The target is Abi-like protein, from Bacteroidales.

Target sequence: MTKTATTIDEQIDLLKERGLTIQDEHKAREILLDIGYYRLGFYLFPFEKSFPNLSNRTHDYFPGATFEDAVNLYYFDFDLRLLLLRYLTRIEIAFCTALVYNLSNKYNSNSGYSENS

Starting binder, a nanobody, with residues numbered sequentially along the chain: DVQLQESGGGSVQAGGSLTLSCTASGLVFLIAMMGWYRQAPGKERELIATILSNGKTLYKDSVQGRFIITRDNTGDNTKSTVTLQMNRLKPEDTAVYYCNTFIALPYAVTWGQGTRVTVSS

Predicted starting complex, target first:
Amino acid sequence: MTKTATTIDEQIDLLKERGLTIQDEHKAREILLDIGYYRLGFYLFPFEKSFPNLSNRTHDYFPGATFEDAVNLYYFDFDLRLLLLRYLTRIEIAFCTALVYNLSNKYNSNSGYSENS
Amino acid sequence: DVQLQESGGGSVQAGGSLTLSCTASGLVFLIAMMGWYRQAPGKERELIATILSNGKTLYKDSVQGRFIITRDNTGDNTKSTVTLQMNRLKPEDTAVYYCNTFIALPYAVTWGQGTRVTVSS
């Protein structure tokens, strides 16, 4: 990621200079205001010519890559995170329920050692 | 984790066709992009074609119109297969071709073992 572009217009100009196609610039401005350049950068990285090399990273984009491609990756990841959060929440509740049950039984028994695993 | 199994390489005369196949198994529902890179002797590995989870495709200009990438998932979503149909092959297409999968979060890139393609004039 670069620290040189601070305004939305500068961000758009920089992306275009680096070879990224932006199909709808007005929409792109809205998306940059909403998501942010830094966060979108995660989803622009796989379209860089140097991808996945982190040590000699260039910031030039593969020809044919578009701003909208990165946005689609963002929404893919966003939707996946929501799905995983739903299932992780169910796992957390089940784990905490089992933990409370086992601790309550062990704590209240005051008898004999039980094996912890 | 994602495991990759590649097939389909070999030798062909210029103008011929080959089909490469790569099947991913494991945590395939996390895969945001699948694609093909190639590496010719003395050159860096370069992206040839990629397909996003929504079906959008991107091609290197030199293969546009000659190569076709497709992705197919099994009905139970335990495997995902990406296929590269390579037509009108040229000697400059000679390289080792690598299947690639990308998961954005957590960041993970998985490579196939490489499949040699040789195009003789």
């Amino acid at each position: 990621m670069t620290k040189t572009a601070t305004t939305i217009d500068e961000q758009i100009d920089l992306l275009k200079e680096r070879g990224l196609t932006i199909q709808d610039e007005h929409k792109a401005r809205e998306i940059l205001l909403d998501i942010g350049y830094y966060r979108l950068g995660f989803y622009l990285f796989p379209f860089e010519k140097s991808f996945p090399n982190l040590s000699n990273r260039t910031h030039d984009y593969f020809p044919g890559a578009t701003f909208e491609d990165a946005v689609n990756l963002y929404y893919f990841d966003f939707d996946l995170r929501l799905l995983l959060l739903r299932y992780l929440t169910r796992i957390e509740i089940a784990f905490c329920t089992a933990l409370v049950y086992n601790l309550s039984n062990k704590y209240n028994s005051n008898s004999g050692y039980s094996e912890n695993s | 984790d994602v495991q990759l199994q590649e097939s389909g390489g070999g030798s062909v005369q210029a103008g011929g066709s080959l089909t490469l196949s790569c099947t991913a198994s494991g945590l395939v529902f996390l895969i945001a992009m699948m694609g093909w890179y190639r590496q010719a002797p003395g050159k860096e590995r370069e992206l040839i074609a990629t397909i996003l989870s929504n079906g959008k495709t991107l091609y290197k200009d030199s293969v546009q119109g000659r190569f076709i990438i497709t992705r197919d998932n099994t009905g139970d979503n335990t495997k995902s297969t990406v296929t590269l149909q390579m037509n009108r092959l040229k000697p400059e297409d000679t390289a080792v071709y690598y299947c690639n999968t990308f998961i954005a979060l957590p960041y993970a890139v998985t490579w196939g073992q490489g499949t040699r393609v040789t195009v003789s004039s």

Every structure and every binding outcome below is computed from a modelled interface, not measured in a laboratory.

## Round 1: L105I

Problem: If you make the change L105I in the binder's CDR3, what outcome for binding do you anticipate?

Solution: Essentially no change is predicted, so the starting design remains the current lead. L105 rests against the target's D77 and R81. I105 stays near both, and near the target's Y43, but touches them only lightly. The two side chains are similar in size and equally greasy, which probably explains the small effect.

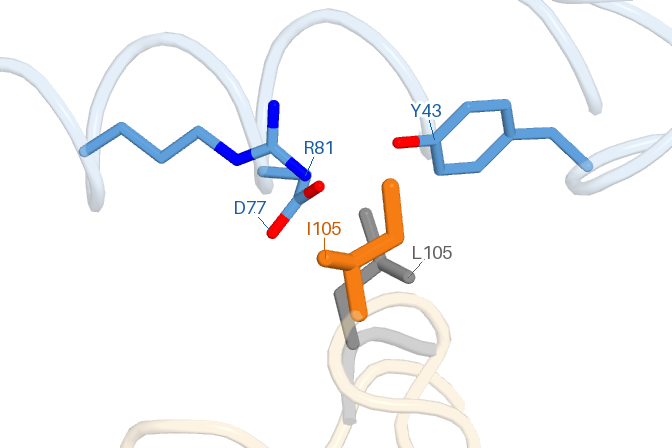
Close-up of L105I, with the old side chain gray, the new one orange and the target's Y43, D77 and R81 blue. Here and below, any dashes link polar atoms that lie close in one sampled model; the text goes by what most predictions agree on, which may be fewer bonds.

## Round 2: M33E, L52T, A104F, Y107R

Problem: Four changes go in together: M33E in CDR1, L52T in CDR2, and A104F and Y107R in CDR3. How does predicted binding respond?

Solution: It is badly impaired, and the starting design stays in the lead. There, M33 covers the target's P46, F47 and L73, L52 also meets F47, Y107 meets F45, and A104 only grazes Y43. The new side chains are placed too uncertainly to describe. Putting a smaller, polar threonine beside F47 is one plausible cost, but the round cannot separate the four changes.

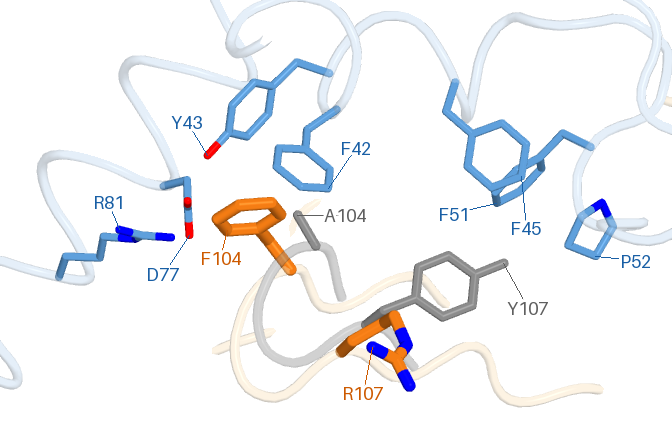
Close-up of Y107R and A104F, laid onto the earlier design's pose, near the target's F42, Y43, F45, F51, P52, D77 and R81.

## Round 3: Y107L

Problem: Consider Y107L, a single change in CDR3. Does it raise, lower or preserve binding to the target?

Solution: It is predicted to preserve it, and the current lead is still the starting design. Y107 lies against the target's F45, while L107 has no steady contact with the target. Nearby, the binder's V109 also lets go of P52. Since losing these contacts costs so little, the tyrosine probably contributes little here.

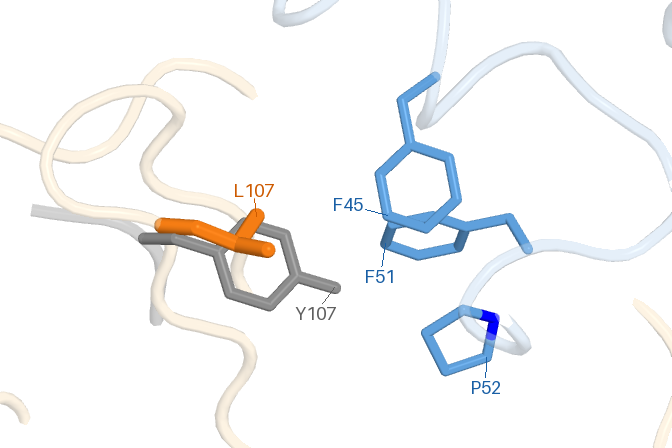
Close-up of Y107L with the target's F45, F51 and P52.

## Round 4: F29Y, L58Y, L105Q, V109N

Problem: Is the set F29Y (CDR1), L58Y (CDR2), L105Q and V109N (both CDR3) likely to strengthen binding?

Solution: No, the prediction is weaker binding, and the set is dropped. In the lead, F29 covers the target's L80, L58 covers F47, G64 and A65, L105 meets D77 and R81, and V109 meets F51 and P52. The replacements have no reliable modelled position. All four add polar groups to largely greasy contacts, a likely handicap, though no single change can be blamed.

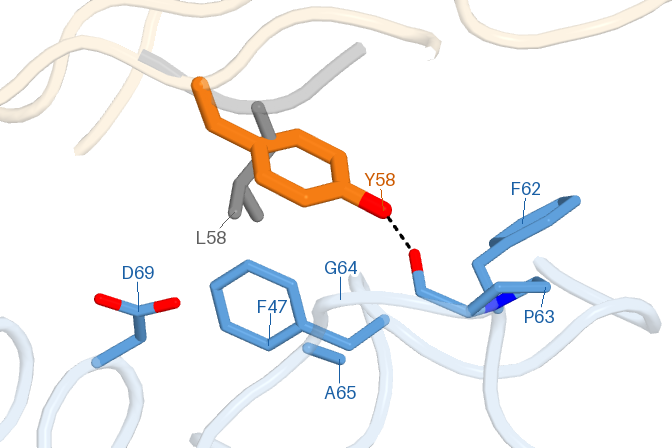
Close-up of L58Y with the target's F47, F62, P63, G64, A65 and D69.

## Round 5: L30H

Problem: If you try L30H in CDR1, what do you expect to happen to binding?

Solution: Almost nothing, according to the prediction, and the starting design keeps its place. L30 lies on the target's L80, and H30 does the same. The binder's Y107 also picks up a contact with F42. Histidine is probably still large enough to cover L80, so little is lost or gained.

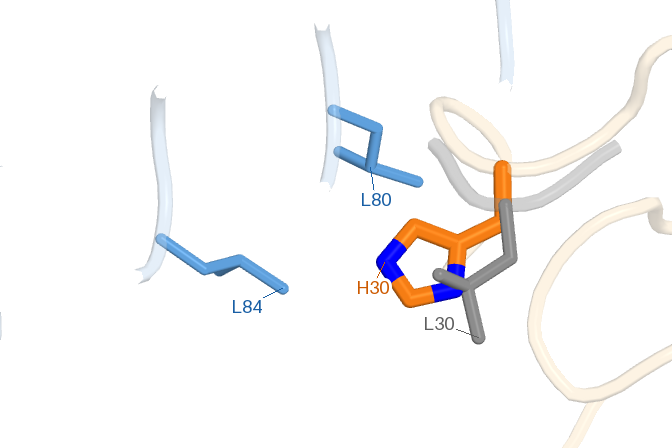
Close-up of L30H with the target's L80 and L84.

## Round 6: L105V

Problem: Characterise the binding outcome of L105V, in CDR3.

Solution: Binding is predicted to be unchanged, and the change is not carried forward. L105 touches the target's D77 and R81; V105 keeps R81 and exchanges D77 for Y43. Valine is smaller but still greasy, which probably lets it fill the same role.

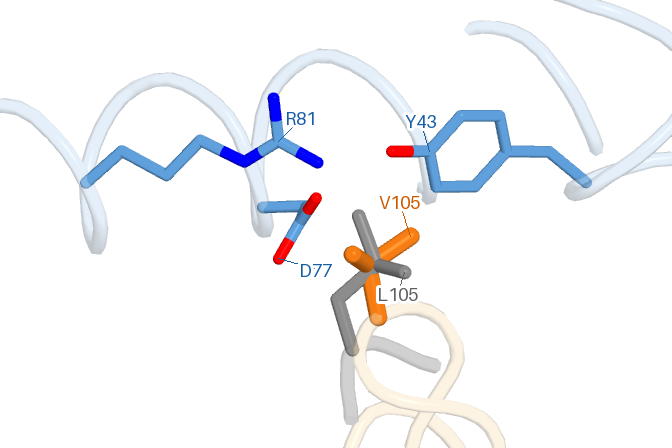
Close-up of L105V with the target's Y43, D77 and R81.

## Round 7: L30R, S53K, L58M, L105V

Problem: Consider four changes made together on the starting design: L30R in CDR1, S53K and L58M in CDR2, and L105V in CDR3. Do they raise, lower or preserve binding?

Solution: They are predicted to raise it by a large margin, and this variant becomes the current lead. R30 only grazes the target's F76 and L80, where L30 sat firmly on L80. K53 stays on F76 as S53 did, and M58 keeps F47, G64 and A65. V105 now reaches L80, R81 and L84, and its backbone hydrogen-bonds to D77. In the framework, Y37 gains F51 and P52, and E44 gains a hydrogen bond to N53. Y107 loses F45 and V109 loses P52. The credit belongs to the set, as L105V alone made no difference in the starting design.

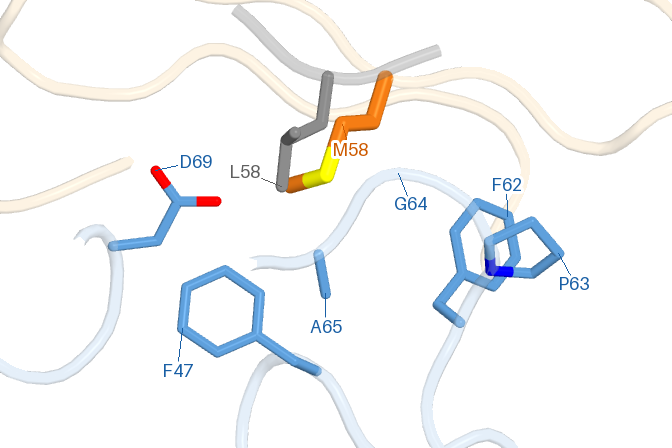
Close-up of L58M with the target's F47, F62, P63, G64, A65 and D69.

## Round 8: K53G

Problem: Is K53G, in CDR2, likely to strengthen binding of the new lead?

Solution: No, it is predicted to weaken it severely, so K53 stays. The lysine lies along the target's F76, and G53 makes no steady contact. Framework contacts go too: Y37 and R45 each leave P52, and E44 loses its hydrogen bond to N53. Glycine has no side chain to cover F76, which probably accounts for part of the drop.

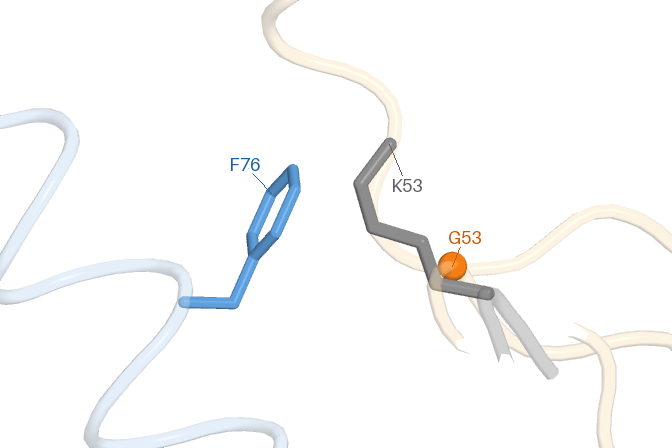
Close-up of K53G with the target's F76.

## Round 9: F29S, A32Y, K56P, Y59F

Problem: If you combine F29S and A32Y in CDR1 with K56P and Y59F in CDR2, what outcome do you anticipate?

Solution: A steep decline is predicted, and the lead is unchanged. In it, F29 covers the target's L80, A32 touches F76, and Y59 brushes F62. K56 forms a salt bridge with D69, and its side chain hydrogen-bonds to the backbone of G64. The new side chains cannot be placed with confidence. Proline carries no charge to pair with D69, a probable loss, but the four effects remain entangled.

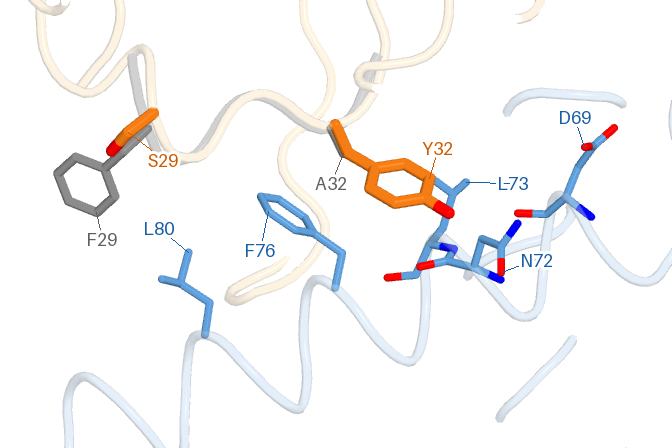
Close-up of A32Y and F29S, laid onto the earlier design's pose, near the target's D69, N72, L73, F76 and L80.

## Round 10: A104K

Problem: Characterise the binding outcome of A104K, in CDR3.

Solution: Predicted binding is impaired, and A104 is retained. The alanine fits against the target's F76 and D77, whereas K104 holds no steady contact. V105 loses its backbone hydrogen bond to D77, M33 leaves F47, and R45 leaves P52. New contacts from R30 to L80 and F102 to L73 do not make up for this. The long, charged lysine probably suits this spot less well than a small side chain.

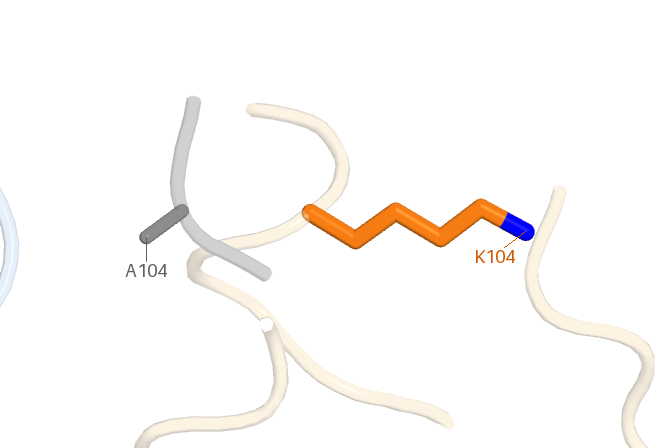
Close-up of A104K, with the old binder laid onto the new pose and no target residue near enough to be drawn.

## Round 11: V105W

Problem: Consider V105W, in CDR3. Does it raise, lower or preserve binding?

Solution: It is predicted to lower it, so V105 stays in the lead. W105 still touches the target's R81 and L84, but loses L80 and the backbone hydrogen bond to D77. A104 also leaves F76, and R45 leaves P52. R30 gains L80 and Y107 gains F45, without rescuing the result. Tryptophan is probably too bulky here.

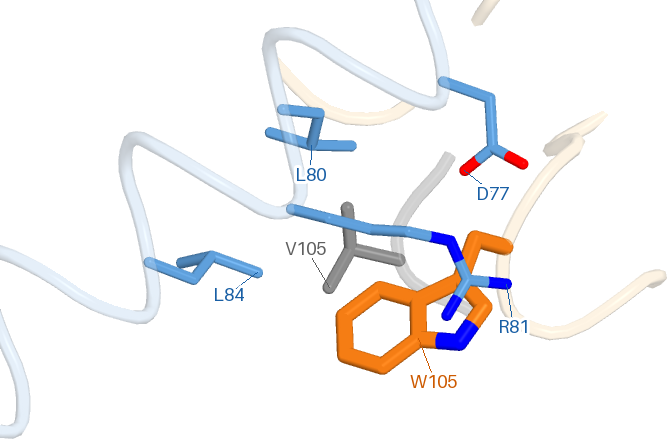
Close-up of V105W with the target's D77, L80, R81 and L84.

## Round 12: I31W

Problem: Is I31W, in CDR1, likely to strengthen binding?

Solution: No, it probably weakens it, and I31 is kept. Both I31 and W31 merely graze the target's F76, so the larger aromatic ring gains nothing there. The only other listed difference is that R45 loses P52. These contacts do not really explain the decline.

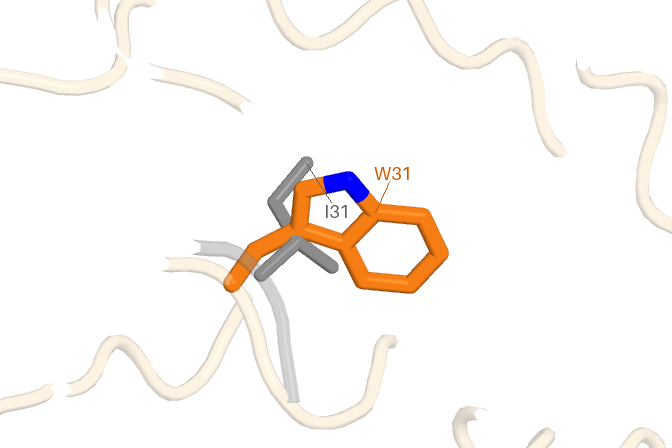
Close-up of I31W, with no target residue near enough to be drawn.

## Round 13: I31L

Problem: What do you anticipate if the same CDR1 position takes I31L instead?

Solution: Essentially no change is predicted, and the lead stands with I31. L31 brushes the target's F76 just as I31 does, and no other contact shifts. The two residues match in size and greasiness, so a neutral result is unsurprising.

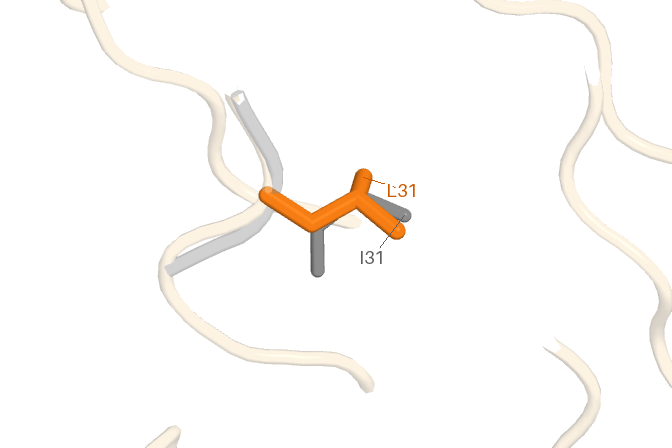
Close-up of I31L, with no target residue near enough to be drawn.

## Round 14: Y107W

Problem: Characterise the binding outcome of Y107W, in CDR3.

Solution: Binding is predicted to improve, and W107 enters the current lead. Y107 touches only the target's Y43. W107 keeps Y43 and adds F42, L73 and D77, and its side chain hydrogen-bonds to the backbone of F42. Tryptophan's larger aromatic surface probably drives the gain.

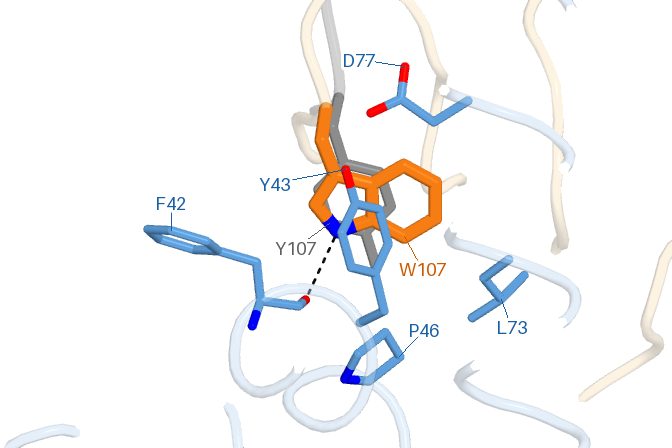
Close-up of Y107W with the target's F42, Y43, P46, L73 and D77.

## Round 15: V28T, M33R, F102L, A104V

Problem: Consider V28T and M33R in CDR1 together with F102L and A104V in CDR3. Is binding raised, lowered or preserved?

Solution: Preserved, by the prediction, so none of the four is adopted. R33 keeps the target's P46, adds a side-chain hydrogen bond to its backbone, and trades F47 and L73 for F51. L102 keeps P46 and trades F51 for L73. V104 holds F76 and D77 as A104 did, and residue 28 has no steady contact either way. V105 loses its backbone hydrogen bond to D77, while V109 gains P52. The gains and losses plausibly offset one another.

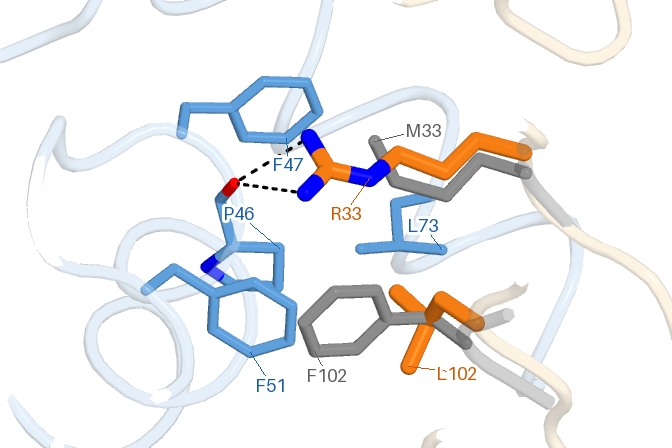
Close-up of M33R and F102L with the target's P46, F47, F51 and L73.

## Round 16: R30Y

Problem: Is R30Y, in CDR1, likely to strengthen binding?

Solution: No, it is predicted to weaken it greatly, and R30 stays. This is surprising, because Y30 sits firmly on the target's L80, where R30 only skims L80 and F76. Elsewhere, M33 gives up P46 and L73, while F102 gains L73 and W107 gains F45. The contacts do not clearly account for so large a fall.

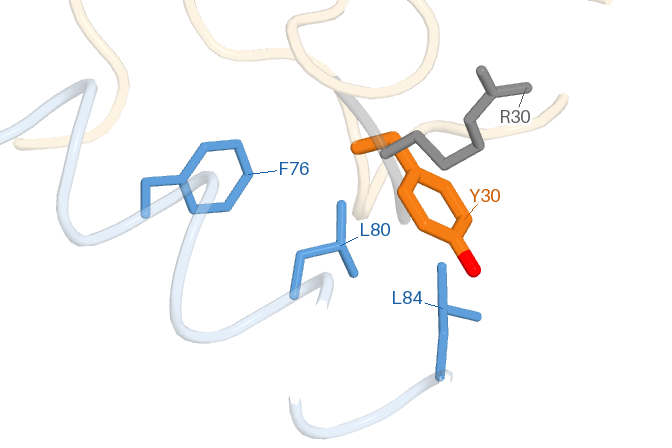
Close-up of R30Y with the target's F76, L80 and L84.

## Round 17: A104V

Problem: If A104V is made alone in CDR3, what outcome do you anticipate?

Solution: Essentially no change is predicted, and the lead keeps A104. V104 holds the same target residues, F76 and D77. M33 loses P46 and L73, but F102 gains L73 and V109 gains P52. Valine is only slightly larger than alanine and also greasy, so it probably fits the same space.

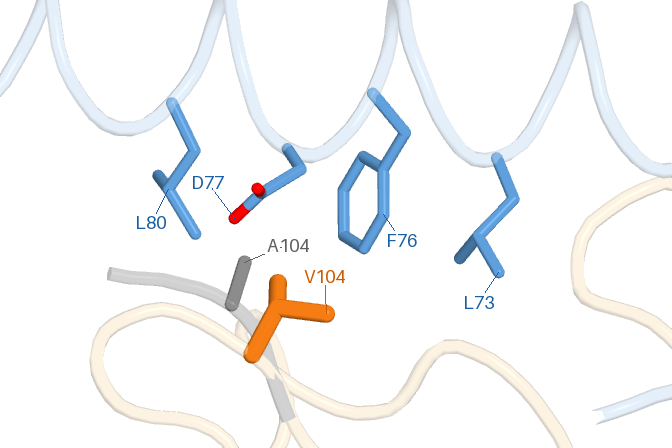
Close-up of A104V with the target's L73, F76, D77 and L80.

## Round 18: Y59V

Problem: Characterise the binding outcome of Y59V, in CDR2.

Solution: Predicted binding is unchanged, and Y59 remains. Both the tyrosine and the valine only brush the target's F62. With so slight a contact to begin with, a smaller side chain probably has little to lose.

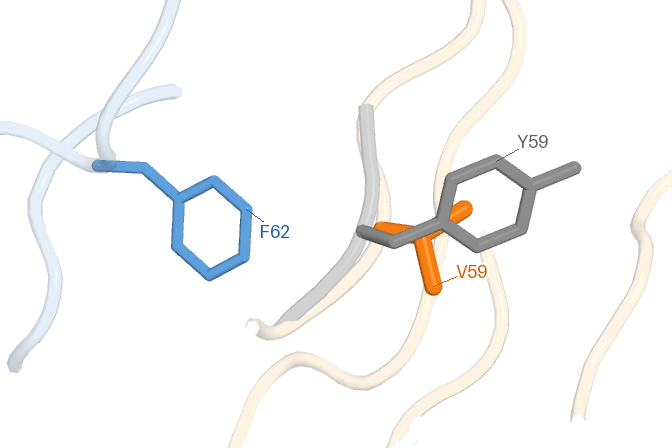
Close-up of Y59V with the target's F62.

## Round 19: Y59R

Problem: Consider Y59R at the same CDR2 position. Does it raise, lower or preserve binding?

Solution: It is predicted to preserve it, so the lead stands. R59 has no steady contact with the target, M58 leaves G64, and V109 leaves F51. Giving up Y59's light touch on F62 probably matters little.

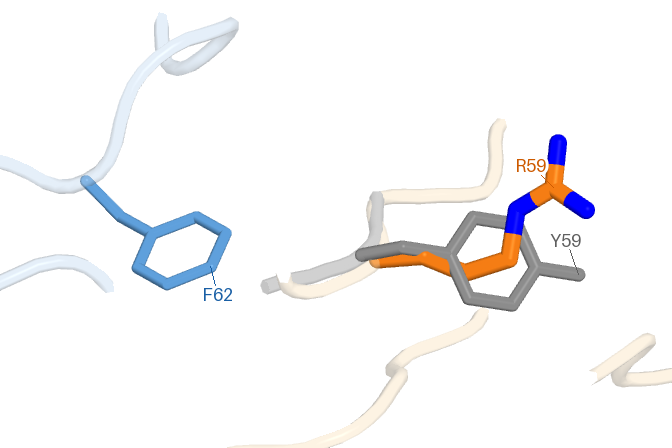
Close-up of Y59R with the target's F62.

## The final design and what this target wants

The best design overall is the lead from round 14, which carries L30R, S53K, L58M, L105V and Y107W. It is predicted to bind far better than the start, with moderate confidence in its modelled interface.

Final binder: DVQLQESGGGSVQAGGSLTLSCTASGLVFRIAMMGWYRQAPGKERELIATILKNGKTMYKDSVQGRFIITRDNTGDNTKSTVTLQMNRLKPEDTAVYYCNTFIAVPWAVTWGQGTRVTVSS

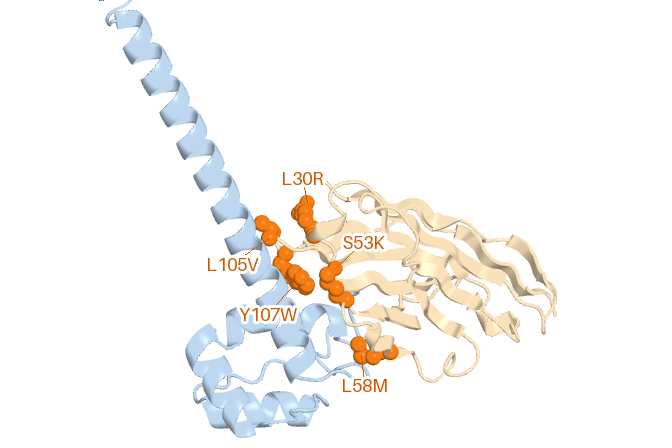
The whole final complex, with the target pale blue, the binder pale orange and the side chains that differ from the start shown as orange spheres.

Problem: What do the predictions favor in a binder for this target?

Solution: They favor a greasy, partly aromatic surface with a few well-placed charges. At 107, tryptophan is the clearest single gain, covering the target's F42, Y43, L73 and D77. At 53, lysine over F76 is worth keeping, and glycine is to be avoided.

At 105, a mid-sized greasy residue suits the ground around D77 and R81: leucine, isoleucine and valine rank alike in the starting design, while tryptophan hurts the later lead. At 104, alanine or valine fits beside F76 and D77, and lysine does not. At 31, isoleucine and leucine are equivalent, and tryptophan is worse. Position 59 tolerates valine or arginine.

At 30, arginine is far better than tyrosine in the later lead, although leucine and histidine are equal in the starting design and the contacts leave the reason open.

Other lessons are less certain, because the changes came in groups. Keeping F29 on L80, L52 on F47, K56 paired with D69, leucine or methionine at 58 against F47, G64 and A65, and V109 by F51 looks prudent. M33 and F102 make broad greasy contacts, yet one group that replaced both came out neutral, so they may have some freedom.